A binder for this site on large ribosomal subunit protein eL14 has to deal with oil and charge at close quarters. Valine and leucine side chains lie among arginines and acidic residues, on a surface built from strands, loops and helices. Nonpolar groups there are best covered, while any polar group that is buried along with them needs a partner.

The target sequence is: MSAMEVGRVCVKLKGREAGRRCVIVDIIDRNYVLVTGPEDLTGVRRRRVNMSHLEPLDEKIDIERNATDEEVKAALTA

The starting binder is a nanobody: QVQLQESGGGLVQPGGSLRLSCAASGTLDSGYTHGWYRQAPGKERELVASIGAYDLTTYAESVEGRFTISRDNVKNTLYLQMNSLKPEDTAMYYCRDWGSNSWGQGTQVTVSS

Computed backbone of the complex, before any changes:
Amino acid sequence: MSAMEVGRVCVKLKGREAGRRCVIVDIIDRNYVLVTGPEDLTGVRRRRVNMSHLEPLDEKIDIERNATDEEVKAALTA
Amino acid sequence: QVQLQESGGGLVQPGGSLRLSCAASGTLDSGYTHGWYRQAPGKERELVASIGAYDLTTYAESVEGRFTISRDNVKNTLYLQMNSLKPEDTAMYYCRDWGSNSWGQGTQVTVSS
């Protein structure tokens, strides 16, 4: 089972972006994380998301907390 | 509502290969994530491989280097190429479309020792 942590690749389960990939870039509290696709790569906007609306995948990318969308895109496409 | 049907499972010797197919009744949108899960008797279902936008893929550590996920958006079919099969790969294999939150009925893979 994959942990909810900075760099974790996830799939959104709810909303109009359901089924699209995103990456956790910050842990806000026990219920919420900040994610980005980024939008121009996966269609997921940078925003706060409830952890229960995410499914973590086995992949984690190496980024620092609050990485920019460009840093996340570079790490996903390297 | 997308309907999914797996095929290609069977009995194979250790070291052998199988290719699983997952046919979709509608369009598999390439911007969405699709994947393969497996479940052995008495175990929890686990994600084996996934493919998402721009064909970005993920693999469980236990299958990396041996399995390859792909999809054909013209045929609306998801594939799992399984090489170097081991007895521990024995399981029911399911495909999933996260976009419609749809699952197939599964195809059995049995790797005999």

Every structure and every outcome described here comes from computational prediction, not from measurement. Residues are numbered sequentially along each chain, not by an antibody scheme. Each trial changes the template, meaning the best design so far.

In the starting model, Y32 and T33 of the binder's CDR1 meet the target around V11, G19 and R20. In CDR2, S50 and the backbone of L56 hydrogen-bond to target R21, Y54 and L56 lean on target L41, and T58 rests against target E59. Framework Y37 and the CDR3 residues R96 and W98 converge on target E55.

Trial 1 makes the change L56D in CDR2, and predicted affinity falls. The leucine lies against target L41 and hydrogen-bonds through its backbone to target R21. With aspartate, the binder cannot be placed reliably. Although an arginine is nearby, the likely problem is a short, charged side chain standing where a nonpolar one covered L41.

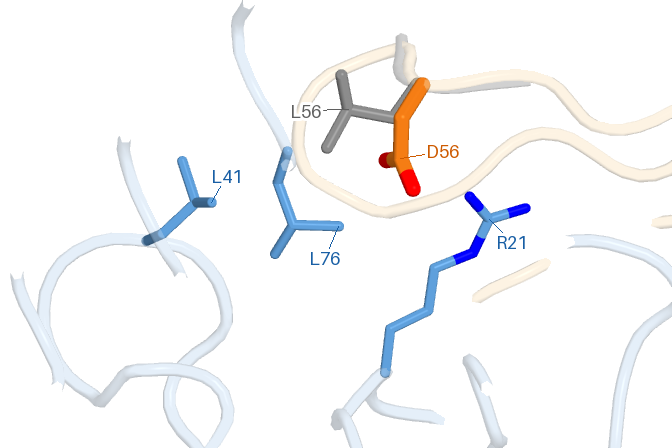
L56D laid onto the template's pose near target R21, L41 and L76, with the old side chain gray, the new one orange and target residues blue. Only one of the repeated predictions is pictured each time, with dashes for its possible hydrogen bonds; some don't hold up in repeat predictions, and the text doesn't count them.

Trial 2, Y59R in CDR2, leaves predicted affinity about the same. The tyrosine only grazes target D58, and the arginine makes no lasting contact with the target. A nearby acid is evidently not enough to produce a salt bridge, and the template keeps Y59.

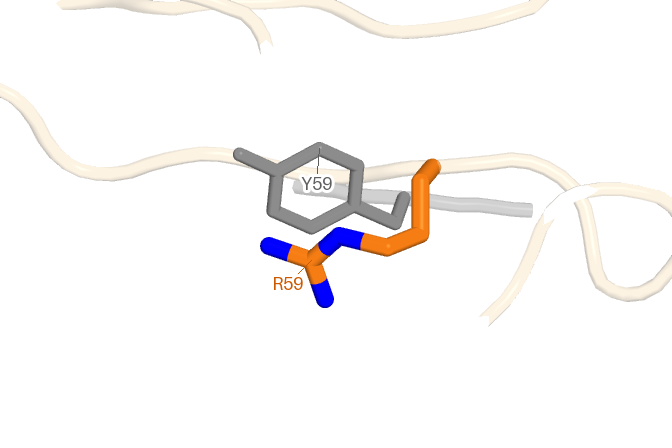
The Y59R change, with no target residue close enough to be drawn.

In trial 3, W98M in CDR3, predicted affinity falls. The tryptophan covers target V11 and E55 and also hydrogen-bonds to E55, whereas the methionine variant has no dependable binding geometry. Methionine is hydrophobic but lacks both the flat ring and its NH donor, so either loss could be responsible.

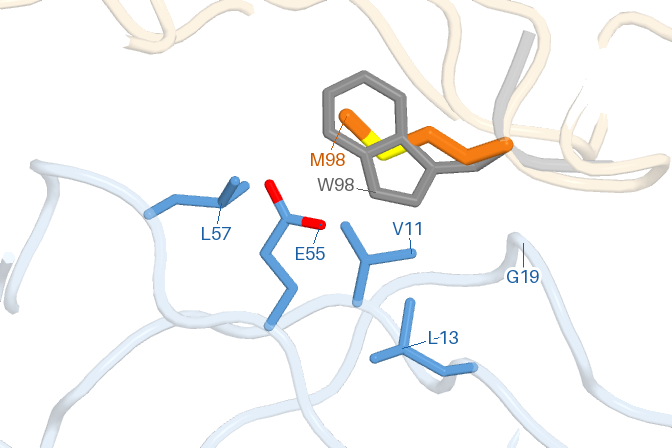
W98M beside target V11, L13, G19, E55 and L57.

Predicted affinity holds level in trial 4, Y32A in CDR1. The tyrosine rests on target G19 and R20, which alanine scarcely reaches. Meanwhile binder D29 gains a salt bridge to R20, and the backbone of binder G31 gains a hydrogen bond to it. These may offset the missing ring, which appears dispensable. The template is unchanged.

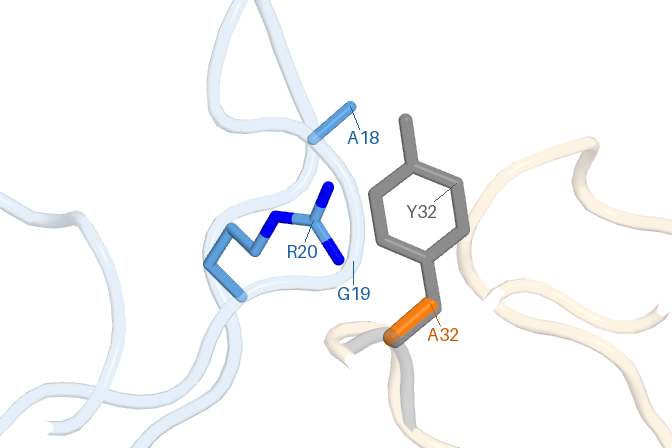
Y32A beside target A18, G19 and R20.

With T33S in CDR1, trial 5, predicted affinity falls. Threonine touches target V11 and hydrogen-bonds to the backbone of target G19, through its side chain as well as its own backbone. Serine keeps the hydroxyl, yet its placement on the target is uncertain. This suggests that the position needs some carbon against V11, which the lost methyl group may have supplied.

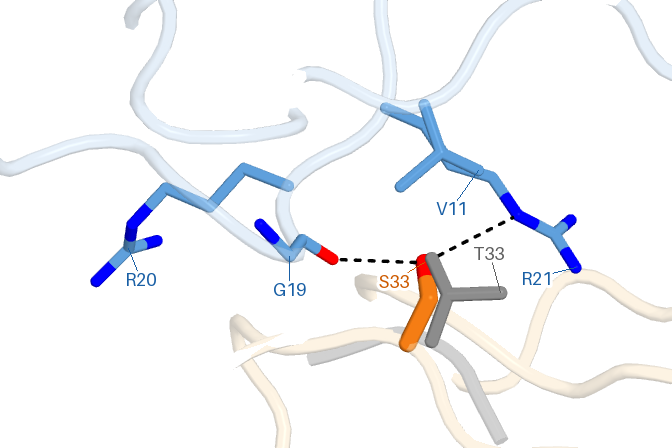
T33S beside target V11, G19, R20 and R21.

Trial 6 tries Y32K, and predicted affinity rises sharply. Like tyrosine, lysine lies along target G19 and R20, but it also reaches target A18 and hydrogen-bonds to its backbone. A flexible chain ending in a donor seems well suited to this loop, where a backbone carbonyl can accept the bond. Y32K is carried forward into the template.

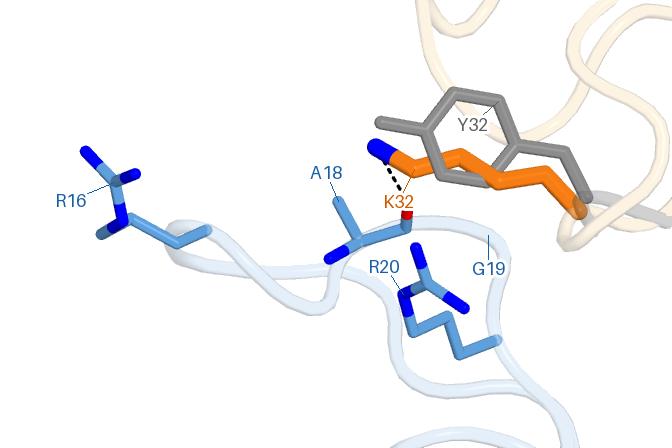
Y32K beside target R16, A18, G19 and R20.

Trial 7 is T58A in CDR2, and predicted affinity falls steeply. The threonine sits against target E59, while alanine makes only glancing contact with E59 and target R21. A new backbone hydrogen bond between binder S50 and R21 does not make up the difference. Alanine is probably too small, and it has no hydroxyl to offer these charged neighbours.

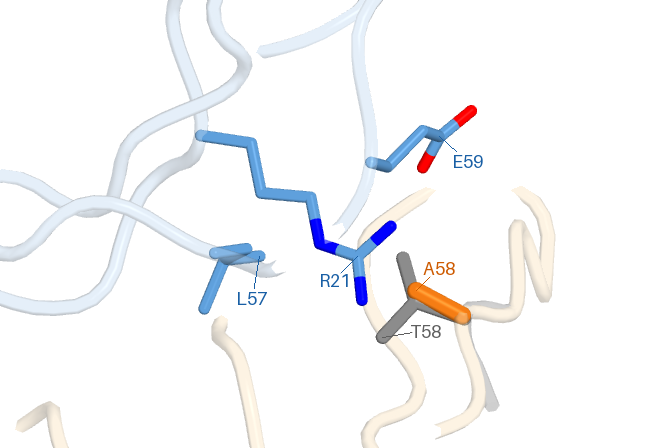
T58A beside target R21, L57 and E59.

Predicted affinity falls a long way in trial 8, G52R in CDR2. The glycine just brushes target R21, and the arginine variant yields no trustworthy complex. Crowding and repulsion from R21 are both plausible causes, so a residue with little contact does not necessarily mark free space.

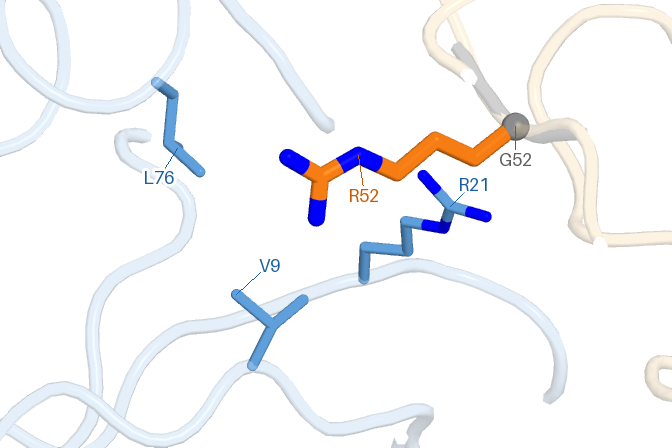
G52R laid onto the template's pose near target V9, R21 and L76.

Trial 9 introduces T33W, and predicted affinity falls heavily. Threonine's contact with target V11 and its hydrogen bonds to target G19 give way to an unresolved binding mode. The rigid indole is probably too bulky for a position where the two backbones approach closely enough to bond.

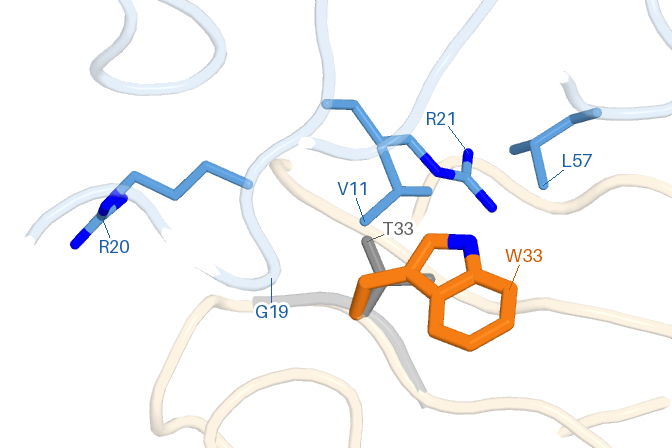
T33W laid onto the template's pose near target V11, G19, R20, R21 and L57.

For L56I, trial 10, predicted affinity is essentially unchanged. In this template the leucine's clear contact is its backbone hydrogen bond to target R21, and isoleucine preserves it. The position seems to accept another nonpolar side chain of the same size, but with nothing gained, L56 stays.

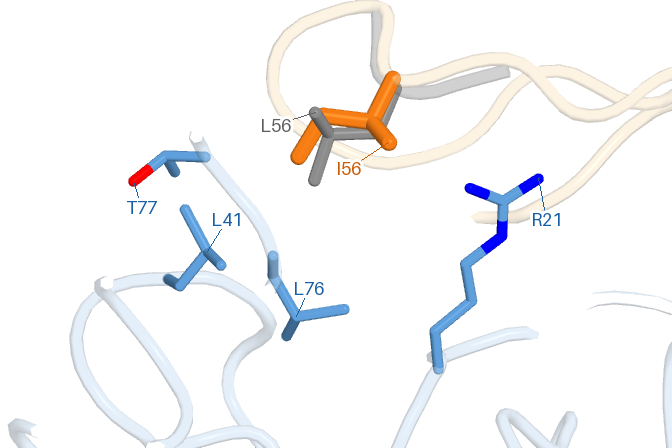
L56I beside target R21, L41, L76 and T77.

In trial 11, G99T in CDR3, predicted affinity falls. Glycine and threonine both merely skim target A18 and G19, so the direct contacts do not explain the result. Binder K32 does end up near the like charge of target R20, but that alone is weak evidence of a cause.

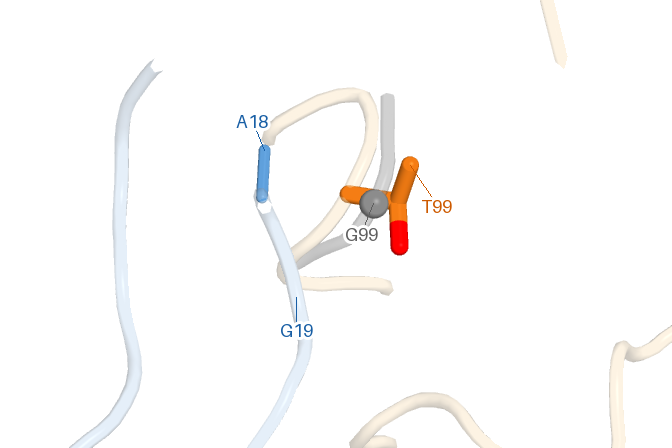
G99T beside target A18 and G19.

Trial 12 brings T33E, and predicted affinity rises by a wide margin. Glutamate keeps the contact with target V11 and the backbone-to-backbone bond with target G19, and trades threonine's side-chain hydrogen bond for a salt bridge to target R21. Its methylene groups can plausibly cover V11 while the carboxylate reaches the arginine.

The surroundings adjust too. Binder S50 loses its hydrogen bond to R21, binder L56 settles against R21, and binder A53 meets target T42. Binder K32 sits near the positive charge of target R20, so that proximity is compatible with a large predicted gain. T33E joins the template.

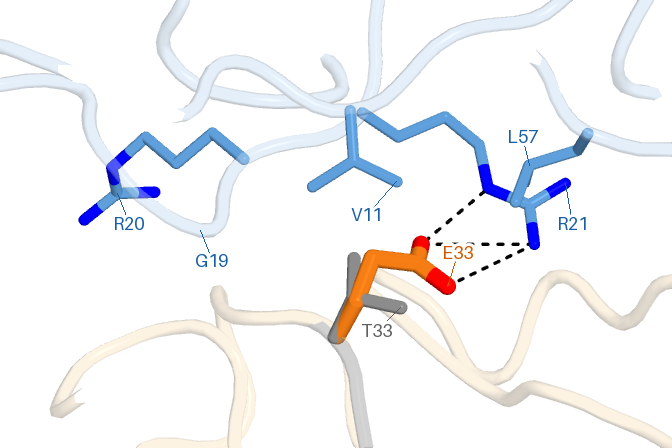
T33E beside target V11, G19, R20, R21 and L57.

With T58W in trial 13, predicted affinity falls sharply. In the current template, threonine hydrogen-bonds to target R21 and E59 and fits against target L57, D58 and E59. Tryptophan leaves the binder without a well-defined position. Taken with T58A, this points to a snug polar site that suits a small side chain bearing a hydroxyl.

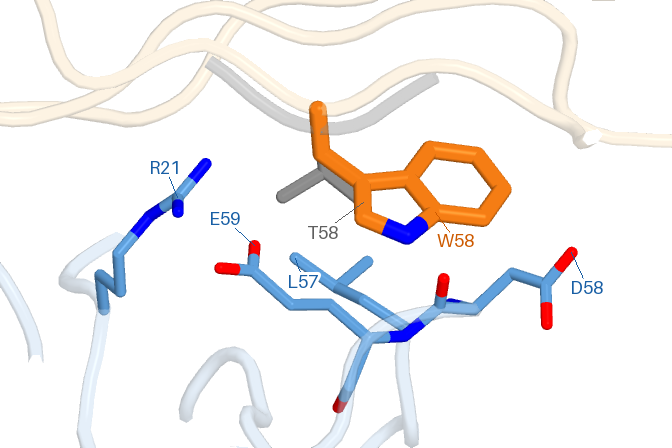
T58W laid onto the template's pose near target R21, L57, D58 and E59.

Trial 14 tests L56Q, and predicted affinity falls far. The leucine now nestles among target R21, L41 and L76 while keeping its backbone bond to R21. No reliable complex emerges for glutamine. Since a neutral amide and an acid both lose ground here while isoleucine does not, the preference is probably for nonpolar character.

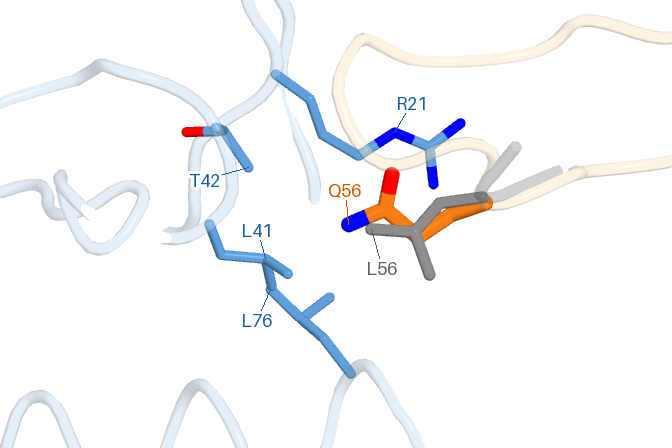
L56Q laid onto the template's pose near target R21, L41, T42 and L76.

Predicted affinity falls greatly with Y54S in CDR2, trial 15. The tyrosine lies against target L41, and with serine the docking becomes doubtful. A small polar side chain presumably offers too little hydrophobic surface to that leucine.

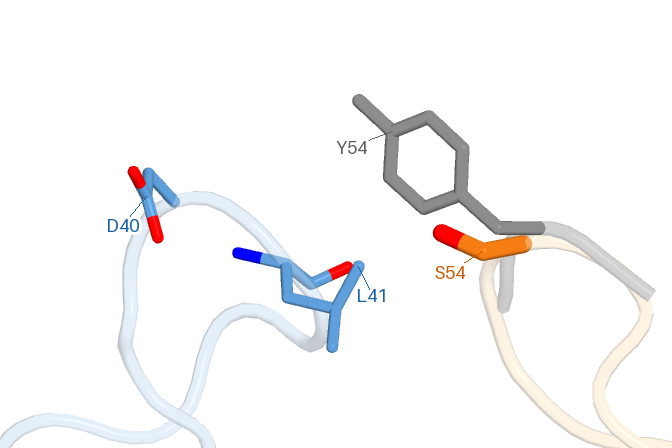
Y54S laid onto the template's pose near target D40 and L41.

Trial 16 makes the change K32F, and predicted affinity falls steeply. Lysine runs along target A18, G19 and R20 and hydrogen-bonds to the A18 backbone. Phenylalanine removes the like charge next to R20, but the model finds no settled way for it to bind. Tyrosine, alanine and phenylalanine all fare worse than lysine, which suggests that its reach to the A18 backbone matters more than any repulsion.

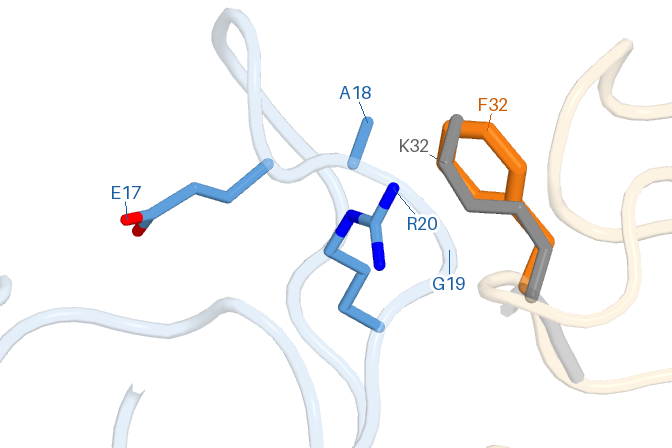
K32F laid onto the template's pose near target E17, A18, G19 and R20.

In trial 17, Y54P, predicted affinity rises. Proline maintains the contact with target L41, so an aromatic ring is not required. Binder A53 loses its contact with target T42, and binder K32 is no longer close to the charge of target R20. Unlike serine, proline presents a nonpolar ring, and it may also stiffen CDR2 in a useful shape, though the contacts cannot establish that. The template takes on Y54P.

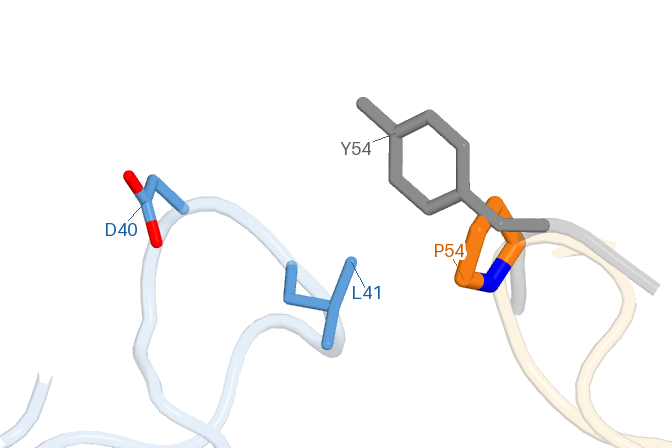
Y54P beside target D40 and L41.

Trial 18 is E33V, and predicted affinity falls substantially. Valine still touches target V11, keeps the backbone bond to target G19 and lies against target R21, but it cannot form the salt bridge. The binder shifts: its K32 loses contact with target R20, and its T58 loses both the hydrogen bond to R21 and the contact with target L57. Nonpolar contact alone appears insufficient here, and the charge pair may help hold the neighbouring residues in register.

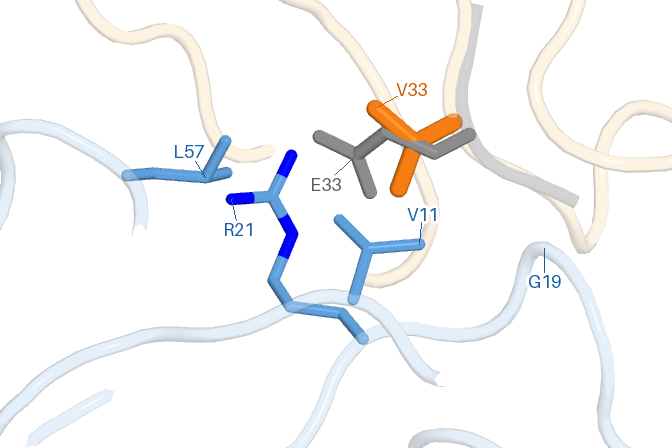
E33V beside target V11, G19, R21 and L57.

The best design overall is Y32K+T33E+Y54P, with a confidently modelled interface and a predicted affinity far above that of the starting nanobody. Its sequence is: QVQLQESGGGLVQPGGSLRLSCAASGTLDSGKEHGWYRQAPGKERELVASIGAPDLTTYAESVEGRFTISRDNVKNTLYLQMNSLKPEDTAMYYCRDWGSNSWGQGTQVTVSS

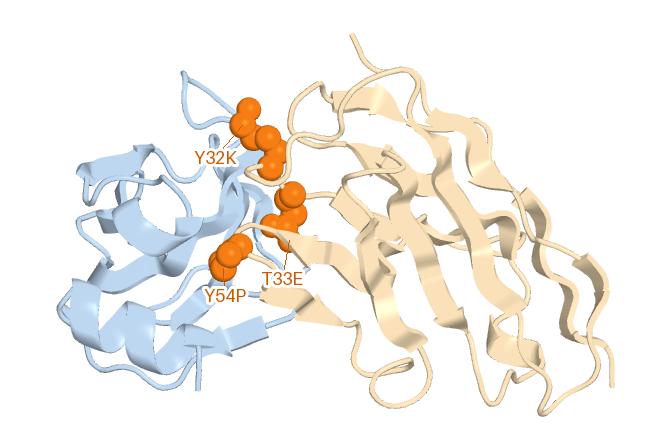
The final complex, with the target pale blue, the binder pale orange and the side chains that differ from the start shown as orange spheres.

The predictions favor a binder that engages the target's stretch from A18 to R21 through both backbone and side chains. Binder position 32 does best with lysine, a long, flexible donor that reaches the A18 backbone. Position 33 does best with glutamate, which covers target V11, pairs backbones with G19 and forms a salt bridge to R21. Next to them, the backbone of binder G31 bonds to target R20.

Around target L41 and L76, the models prefer nonpolar side chains: proline at binder position 54, ahead of tyrosine, and leucine or isoleucine at 56. At the target's acidic edge they favor threonine at 58, bonding to R21 and E59, with the backbone of binder E61 bonding to target D58. Tryptophan at 98 is worth keeping against target V11 and E55. Binder Y37 and R96 also hold E55 in the model, although neither was varied.

The predictions argue against small polar residues or acids facing L41, and against glutamine at 56. They also disfavor bulky side chains at binder positions 33, 52 and 58, trimming 58 to alanine, replacing G99 with threonine, and giving up either the lysine at 32 or the glutamate at 33 for a purely hydrophobic residue.